The target was the bacterial ferric uptake regulation protein.

Target sequence: MHCRRAGKQGPFWPSTGCGERMTAPRKAIFQTLQAMDGHPTVDEIFSRLRSQFPGIGLATVYRNLELLRNNGHVLAFDSGDGKLRYELRERADRPGHHHHLVCRNCHEVVDYMNFEQQELDLVKKLENHLITKYQYQIVDHDFTFYGLCPKCIKSNA

Starting minibinder sequence: MSPGELLFEIKELLADGEVDEVIPYLKELRELIEEAIKKNAFYASQYAFYRFQIKKISEKHKFSEKAQKEIEELIKVLEEAIEALKQ

Predicted complex (target, then binder):
Amino acid sequence: MHCRRAGKQGPFWPSTGCGERMTAPRKAIFQTLQAMDGHPTVDEIFSRLRSQFPGIGLATVYRNLELLRNNGHVLAFDSGDGKLRYELRERADRPGHHHHLVCRNCHEVVDYMNFEQQELDLVKKLENHLITKYQYQIVDHDFTFYGLCPKCIKSNA
Amino acid sequence: MSPGELLFEIKELLADGEVDEVIPYLKELRELIEEAIKKNAFYASQYAFYRFQIKKISEKHKFSEKAQKEIEELIKVLEEAIEALKQ
């Protein structure tokens, strides 16, 4: 008997009878986030992962998201509805920035990316000023703007 | 792969005890950082993040002489990028 009880090599989570070395839960979660769009909640990640790895539990997903977050691979934020949303720190298809627009009413999150050099230069100047003034080694930033999305503006009108 | 995705793969290989298997990933990461420098594409904080992460890896693990040279070259590139962005 080999440790892959599903009968073939693949993404299935093997049973614990051969140990737990086939795919670490954190690796499976990272790969799932690489494949997902948007800013999924724990429940959304769990649903996607469970369809691929039926043996995984919700607590395992949450614990490993925290590990990935603490090690600098995943970002998390609360859009105001009490649910954390996750994204990879850097993705190949969206290099550079974690800048968000968040609707305070419906909690919709929009990634805004601006590739104009002027915005890059502004943030670079701000970081350099803060480093110089406060003698920090800055290792990260994010910008989140809060407002109302067009649908919610229409509702308030 | 993005620099962040390469860093994750490097850490996964190190967790599996594959110390010399990281060399191609370190080389690719350095190449991506060098490309970002040429294009003026990164903030100082991004270079500082990778320098911090690579230094932590270097302190945490024992590497072959070949892998250590790649780590040292990557740190040097990151340090030069951070210095070049100072005004």

All structures and changes in binding described here were computational predictions, and none was checked by measurement.

The first step made the mutation E5→Q in binder helix 1, where the glutamate lay against target F30 and hydrogen-bonded to target Q34. Predicted binding was essentially unchanged, and the starting design remained the parent sequence. Glutamine touched both residues without the hydrogen bond, suggesting that neither that bond nor the charge mattered much.

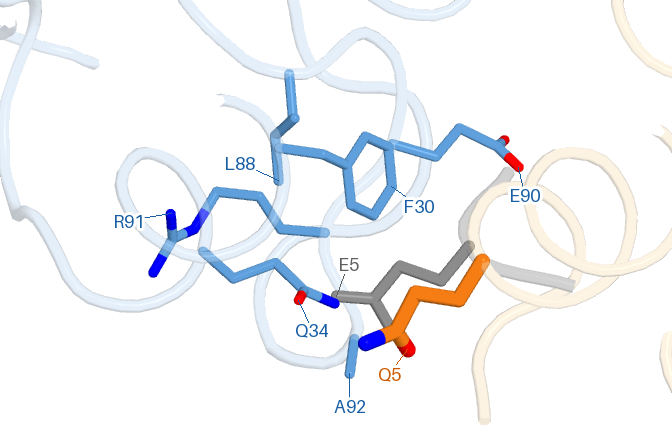
E5→Q beside target F30 and Q34, with the old side chain gray, the new one orange and target residues blue. Here and below, any dashes link polar atoms that lie close in one sampled model; the text counts only contacts that most of the models share.

Step 2 tested S45→L in helix 3. The serine hydrogen-bonded to target E127 through both backbone and side chain and rested against target I138 and V139. Predicted affinity was far lower, and the mutation was dropped. No reliable bound arrangement emerged, probably because leucine was too bulky for the site and had no hydroxyl to offer E127.

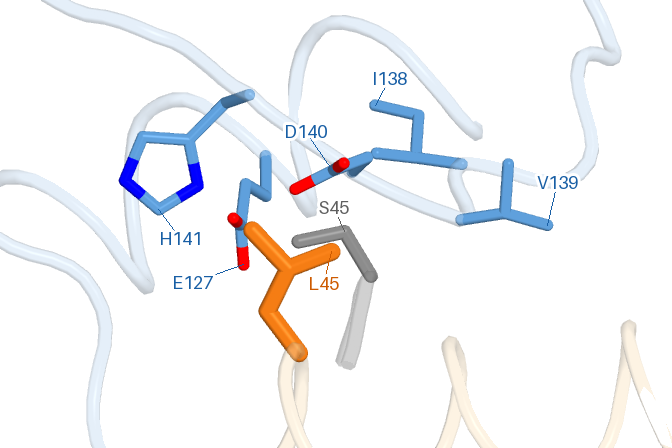
S45→L with target E127, I138, V139, D140 and H141.

In step 3, A48→S replaced a helix 3 alanine that only grazed target Q137, I138 and V139. Predicted affinity stayed about level, so the parent sequence was kept. Serine contacted V139 but formed no hydrogen bond, apparently adding too little to matter.

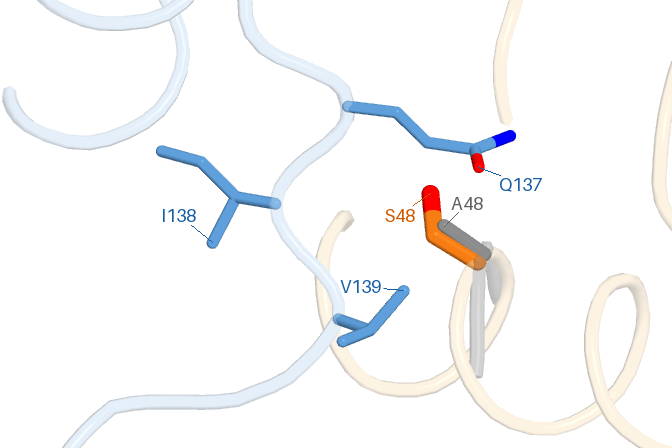
A48→S near target Q137, I138 and V139.

Step 4 introduced L7→Y in helix 1, where leucine lay against target H73. The mutation was expected to enhance affinity and entered the parent sequence. Tyrosine kept the H73 contact and hydrogen-bonded to the backbone of target N71, while binder K11 lost its own bond to that backbone. An aromatic ring beside the histidine, tipped with a hydroxyl, plausibly suited this site better.

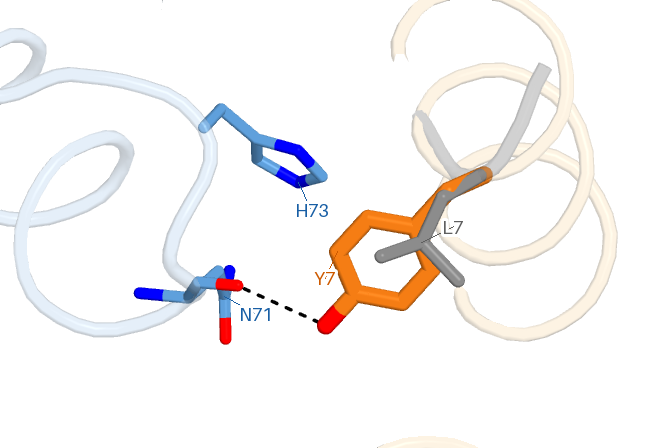
L7→Y with target N71 and H73.

Step 5 made Q53→L at a helix 3 position that brushed target N71. Predicted binding was reduced, and glutamine was retained. Leucine made no lasting target contact, and binder Y7 lost its hydrogen bond to N71. A polar residue here may have supported the arrangement around N71.

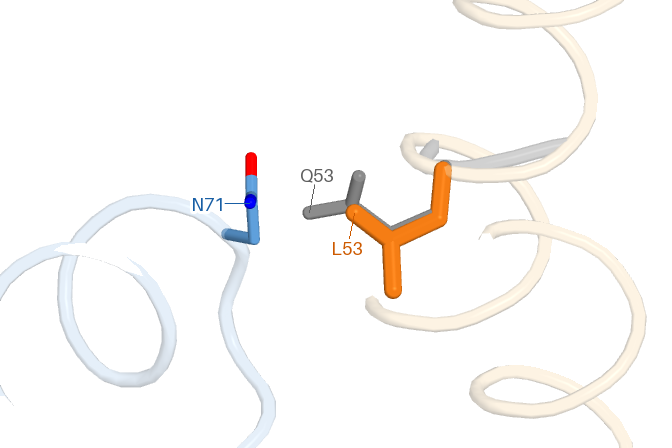
Q53→L near target N71.

Step 6 combined S2→N in the N-terminal loop with A15→V in helix 1. The serine contacted target A92, and the alanine skimmed target R21 and R26. Predicted affinity was higher, and both mutations were carried forward. Neither new side chain made more than glancing contact, although binder E5 regained an earlier contact with target F30. The contacts did not clearly explain the gain, and neither mutation could be credited separately.

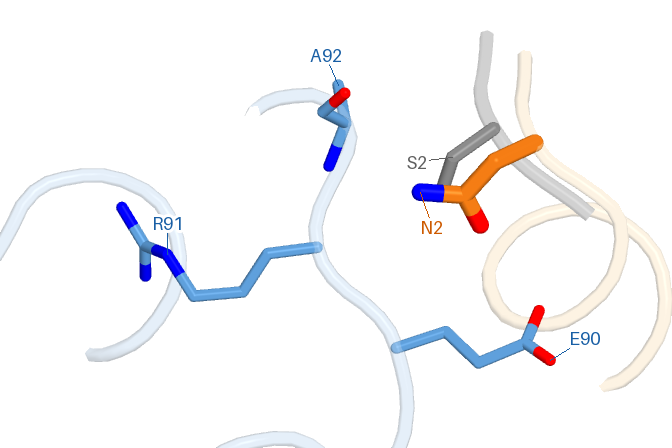
S2→N with target E90, R91 and A92.

In step 7, Y7→Q replaced the tyrosine that lay against target H73 and bonded to the N71 backbone. This was expected to reduce affinity and was not adopted. Glutamine scarcely reached H73, and new bonds from binder K11 and Q53 to the N71 backbone did not compensate. Together with the leucine result, this suggested that ring packing mattered beyond hydrogen bonding alone.

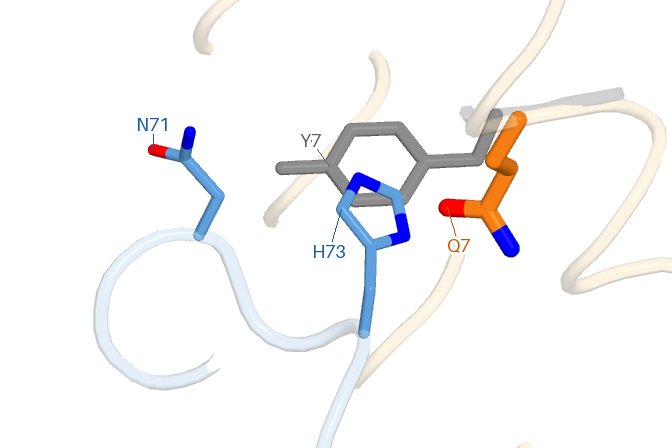
Y7→Q with target N71 and H73.

Step 8 paired E12→W in helix 1 with A48→Y. The glutamate formed a salt bridge with target R26, and the alanine touched target V139. Predicted binding showed no real change, leaving the parent sequence in place. Tryptophan lay against target A24 and K27, and tyrosine spread over target I131 and Q137 through V139. The added packing may have been offset by the lost salt bridge.

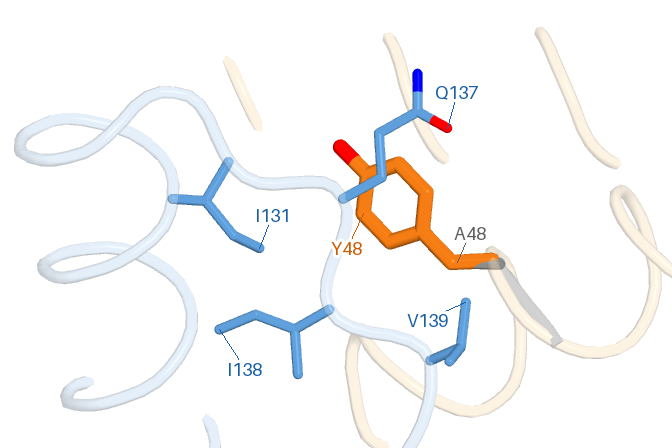
A48→Y with target I131, Q137, I138 and V139.

Step 9 tested Y43→F, in the loop before helix 3, with F49→Y in that helix. Y43 contacted target L120, V123, K124, E127 and H141, while F49 lay on target G72 and R89. The pair had lower predicted affinity and was discarded. F43 traded L120 for target H97, Y49 hydrogen-bonded to R89 and the G72 backbone, and binder Y7 lost its bond to target N71. The new bonds may not have repaid the cost of taking a hydroxyl out of water, but either mutation could have been responsible.

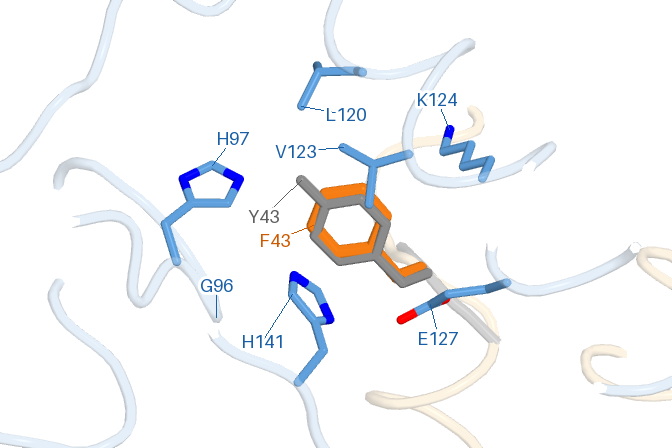
Y43→F among target H97, L120, V123, K124, E127 and H141.

Step 10 made P3→I at the start of helix 1, where proline only brushed target E90. Predicted binding improved, and isoleucine joined the parent sequence. It sat more fully against E90, likely using its branched side chain to cover the nonpolar stem of the glutamate.

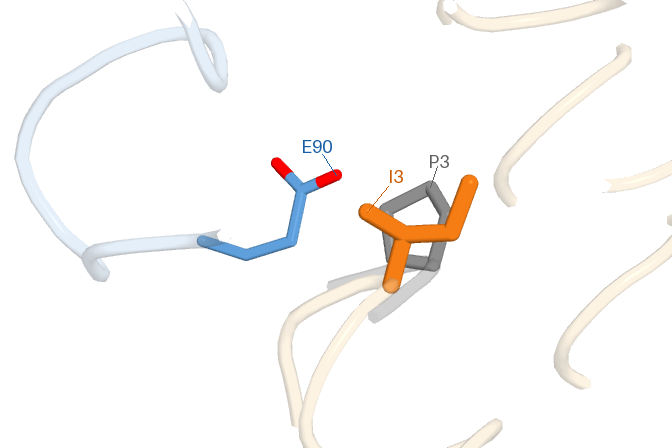
P3→I beside target E90.

Step 11 combined two loop mutations, E18→N and Y43→K. E18 had no persistent target contact, whereas Y43 now hydrogen-bonded to target H97 and contacted L120, V123, K124 and H141. The pair was expected to reduce affinity sharply and was rejected. N18 also stayed off the target, and K43 kept only L120 and H141. Placing a positive charge on a partly hydrophobic patch near target K124 was the likelier cause, though it was not tested alone.

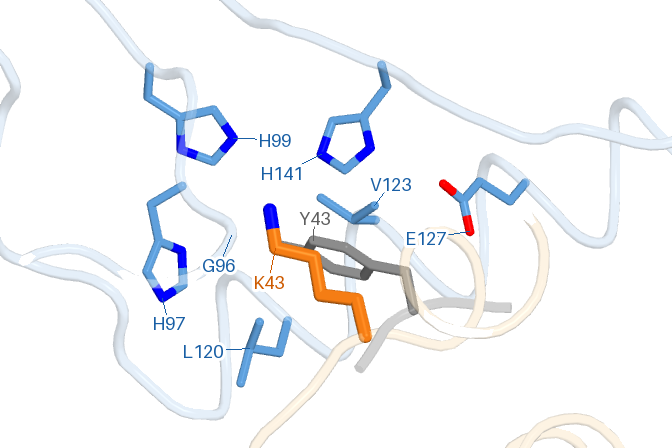
Y43→K among target H97, L120, V123, E127 and H141.

In step 12, D16→Q removed a helix 1 aspartate that formed a salt bridge with target R21. Predicted affinity was about the same, and the parent sequence stood. Glutamine made no lasting target contact, implying that the bridge had contributed little.

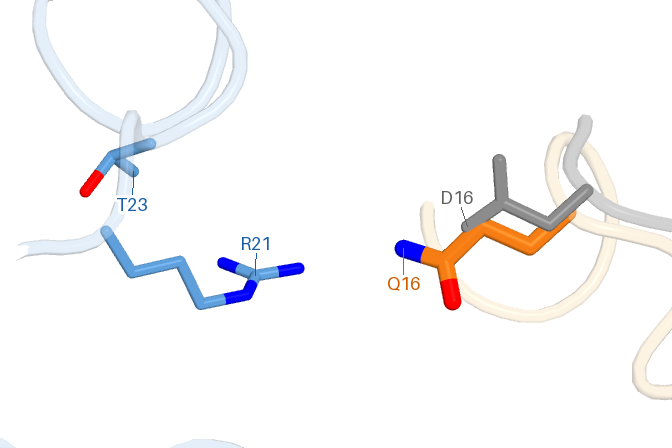
D16→Q near target R21 and T23.

Step 13 made E12→M and D16→E, replacing the residues salt-bridged to target R26 and R21, respectively. Predicted affinity rose, and both were kept. Methionine lay along target T23, R26 and K27. The longer acid at position 16 hydrogen-bonded to T23, formed a salt bridge with K27 and touched target G19 and E20, despite sharing the charge of E20. Flexible nonpolar packing and greater reach probably suited this target helix, although their contributions were not separated.

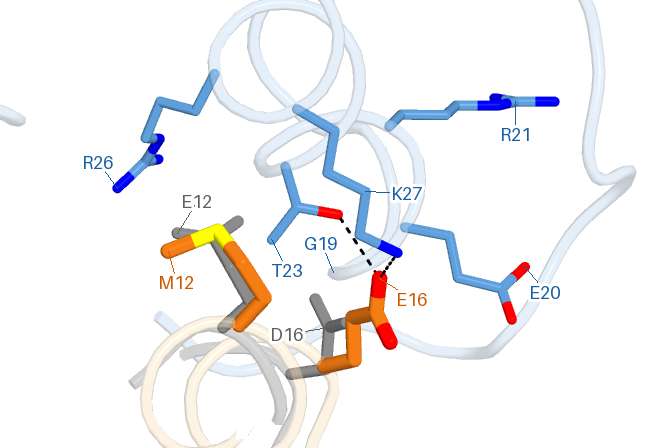
D16→E and E12→M with target G19, E20, R21, T23, R26 and K27.

Step 14 tested F42→Y at a loop position in marginal contact with target K124. Predicted binding was effectively unchanged, and the mutation was not retained. Tyrosine hydrogen-bonded to target E90 and touched target P95, but binder A44 and S45 lost their backbone bonds to target E127, possibly cancelling the gain.

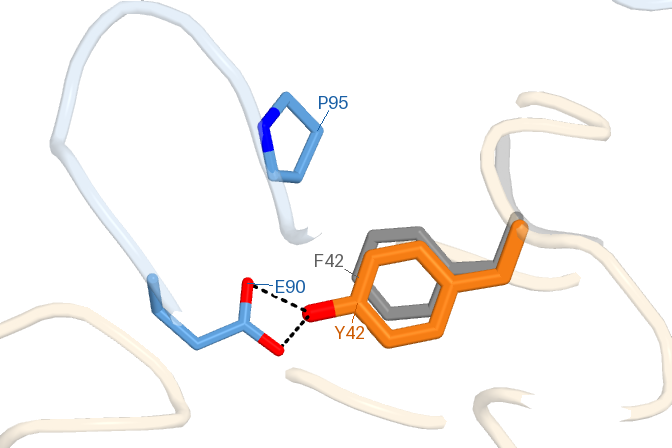
F42→Y with target E90 and P95.

Step 15 combined F8→L and E16→D in helix 1. F8 nestled among target K27, F30, L68 and H73, while E16 bonded to target T23 and K27. Predicted affinity fell steeply, and neither mutation was kept. The complex could not be modelled reliably. Because earlier designs had tolerated aspartate at position 16, loss of the F8 ring from its largely hydrophobic site was the stronger suspect.

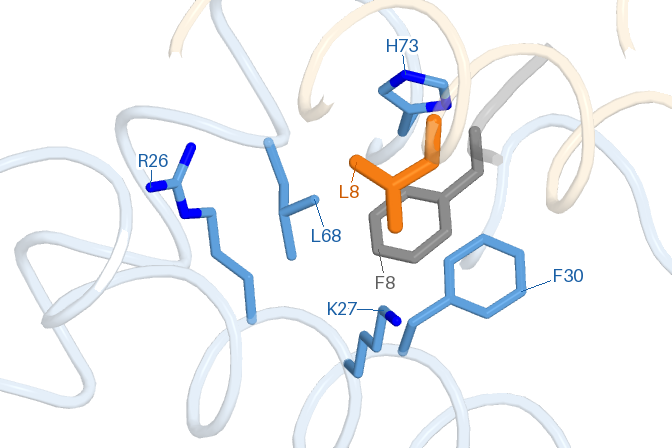
F8→L among target R26, K27, F30, L68 and H73.

Step 16 made F42→Y, Y43→V, A44→V and A48→N, spanning the loop and the start of helix 3. F42 grazed target K124, Y43 contacted target L120, V123 and H141, the A44 backbone bonded to target E127, and A48 touched target V139. The set was expected to enhance affinity and became the parent sequence. Y42 bonded to target E90, and V43 contacted target H97, L120, V123, K124 and E127. V44 preserved the backbone bond while reaching target I131, and N48 bonded to the target I138 backbone. Compact hydrophobic residues may have seated the loop better, but no single mutation could be credited, and F42→Y alone had been neutral.

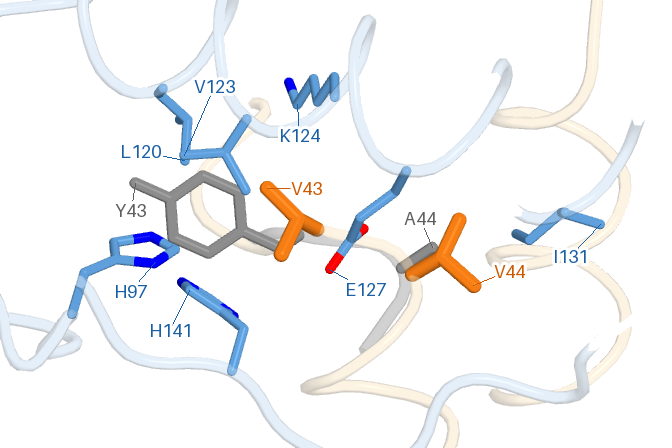
Y43→V and A44→V with target H97, L120, V123, K124, E127, I131 and H141.

The step 16 design was the best overall, with far higher predicted affinity than the start. It carried S2→N, P3→I, L7→Y, E12→M, A15→V, D16→E, F42→Y, Y43→V, A44→V and A48→N.

Final sequence: MNIGELYFEIKMLLVEGEVDEVIPYLKELRELIEEAIKKNAYVVSQYNFYRFQIKKISEKHKFSEKAQKEIEELIKVLEEAIEALKQ

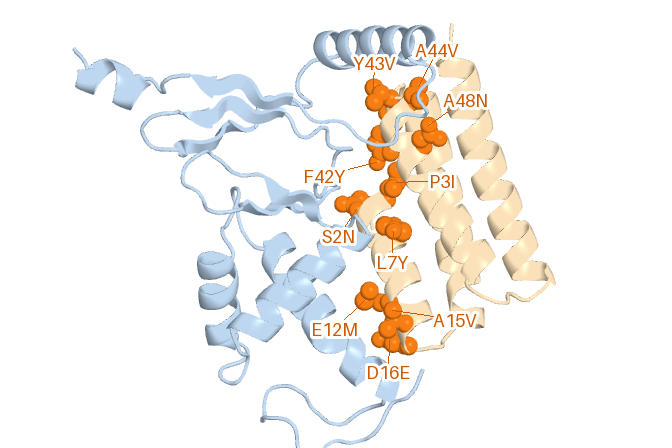
The final complex, with the target pale blue, the binder pale orange and side chains differing from the start as orange spheres.

Overall, the predictions favored a binder engaging two main target surfaces. On helix 1, they favored phenylalanine at position 8 against target F30 and L68, tyrosine at 7 beside target N71 and H73, and isoleucine at 3 near target E90. Methionine at 12 with glutamate at 16 suited target T23, R26 and K27. Around the start of helix 3, they favored a small hydroxyl side chain at 45 and backbone hydrogen bonds from 44 and 45 to target E127. Valines at 43 and 44 covered target L120, V123 and I131, as part of a set that included tyrosine at 42 and asparagine at 48.

The predictions argued against leucine at 45 or 53 and glutamine at 7. From paired mutations, they also cautioned against shrinking F8, placing lysine at 43, or combining phenylalanine at 43 with tyrosine at 49. Extra hydrogen bonds or bulk did not by themselves ensure higher predicted affinity.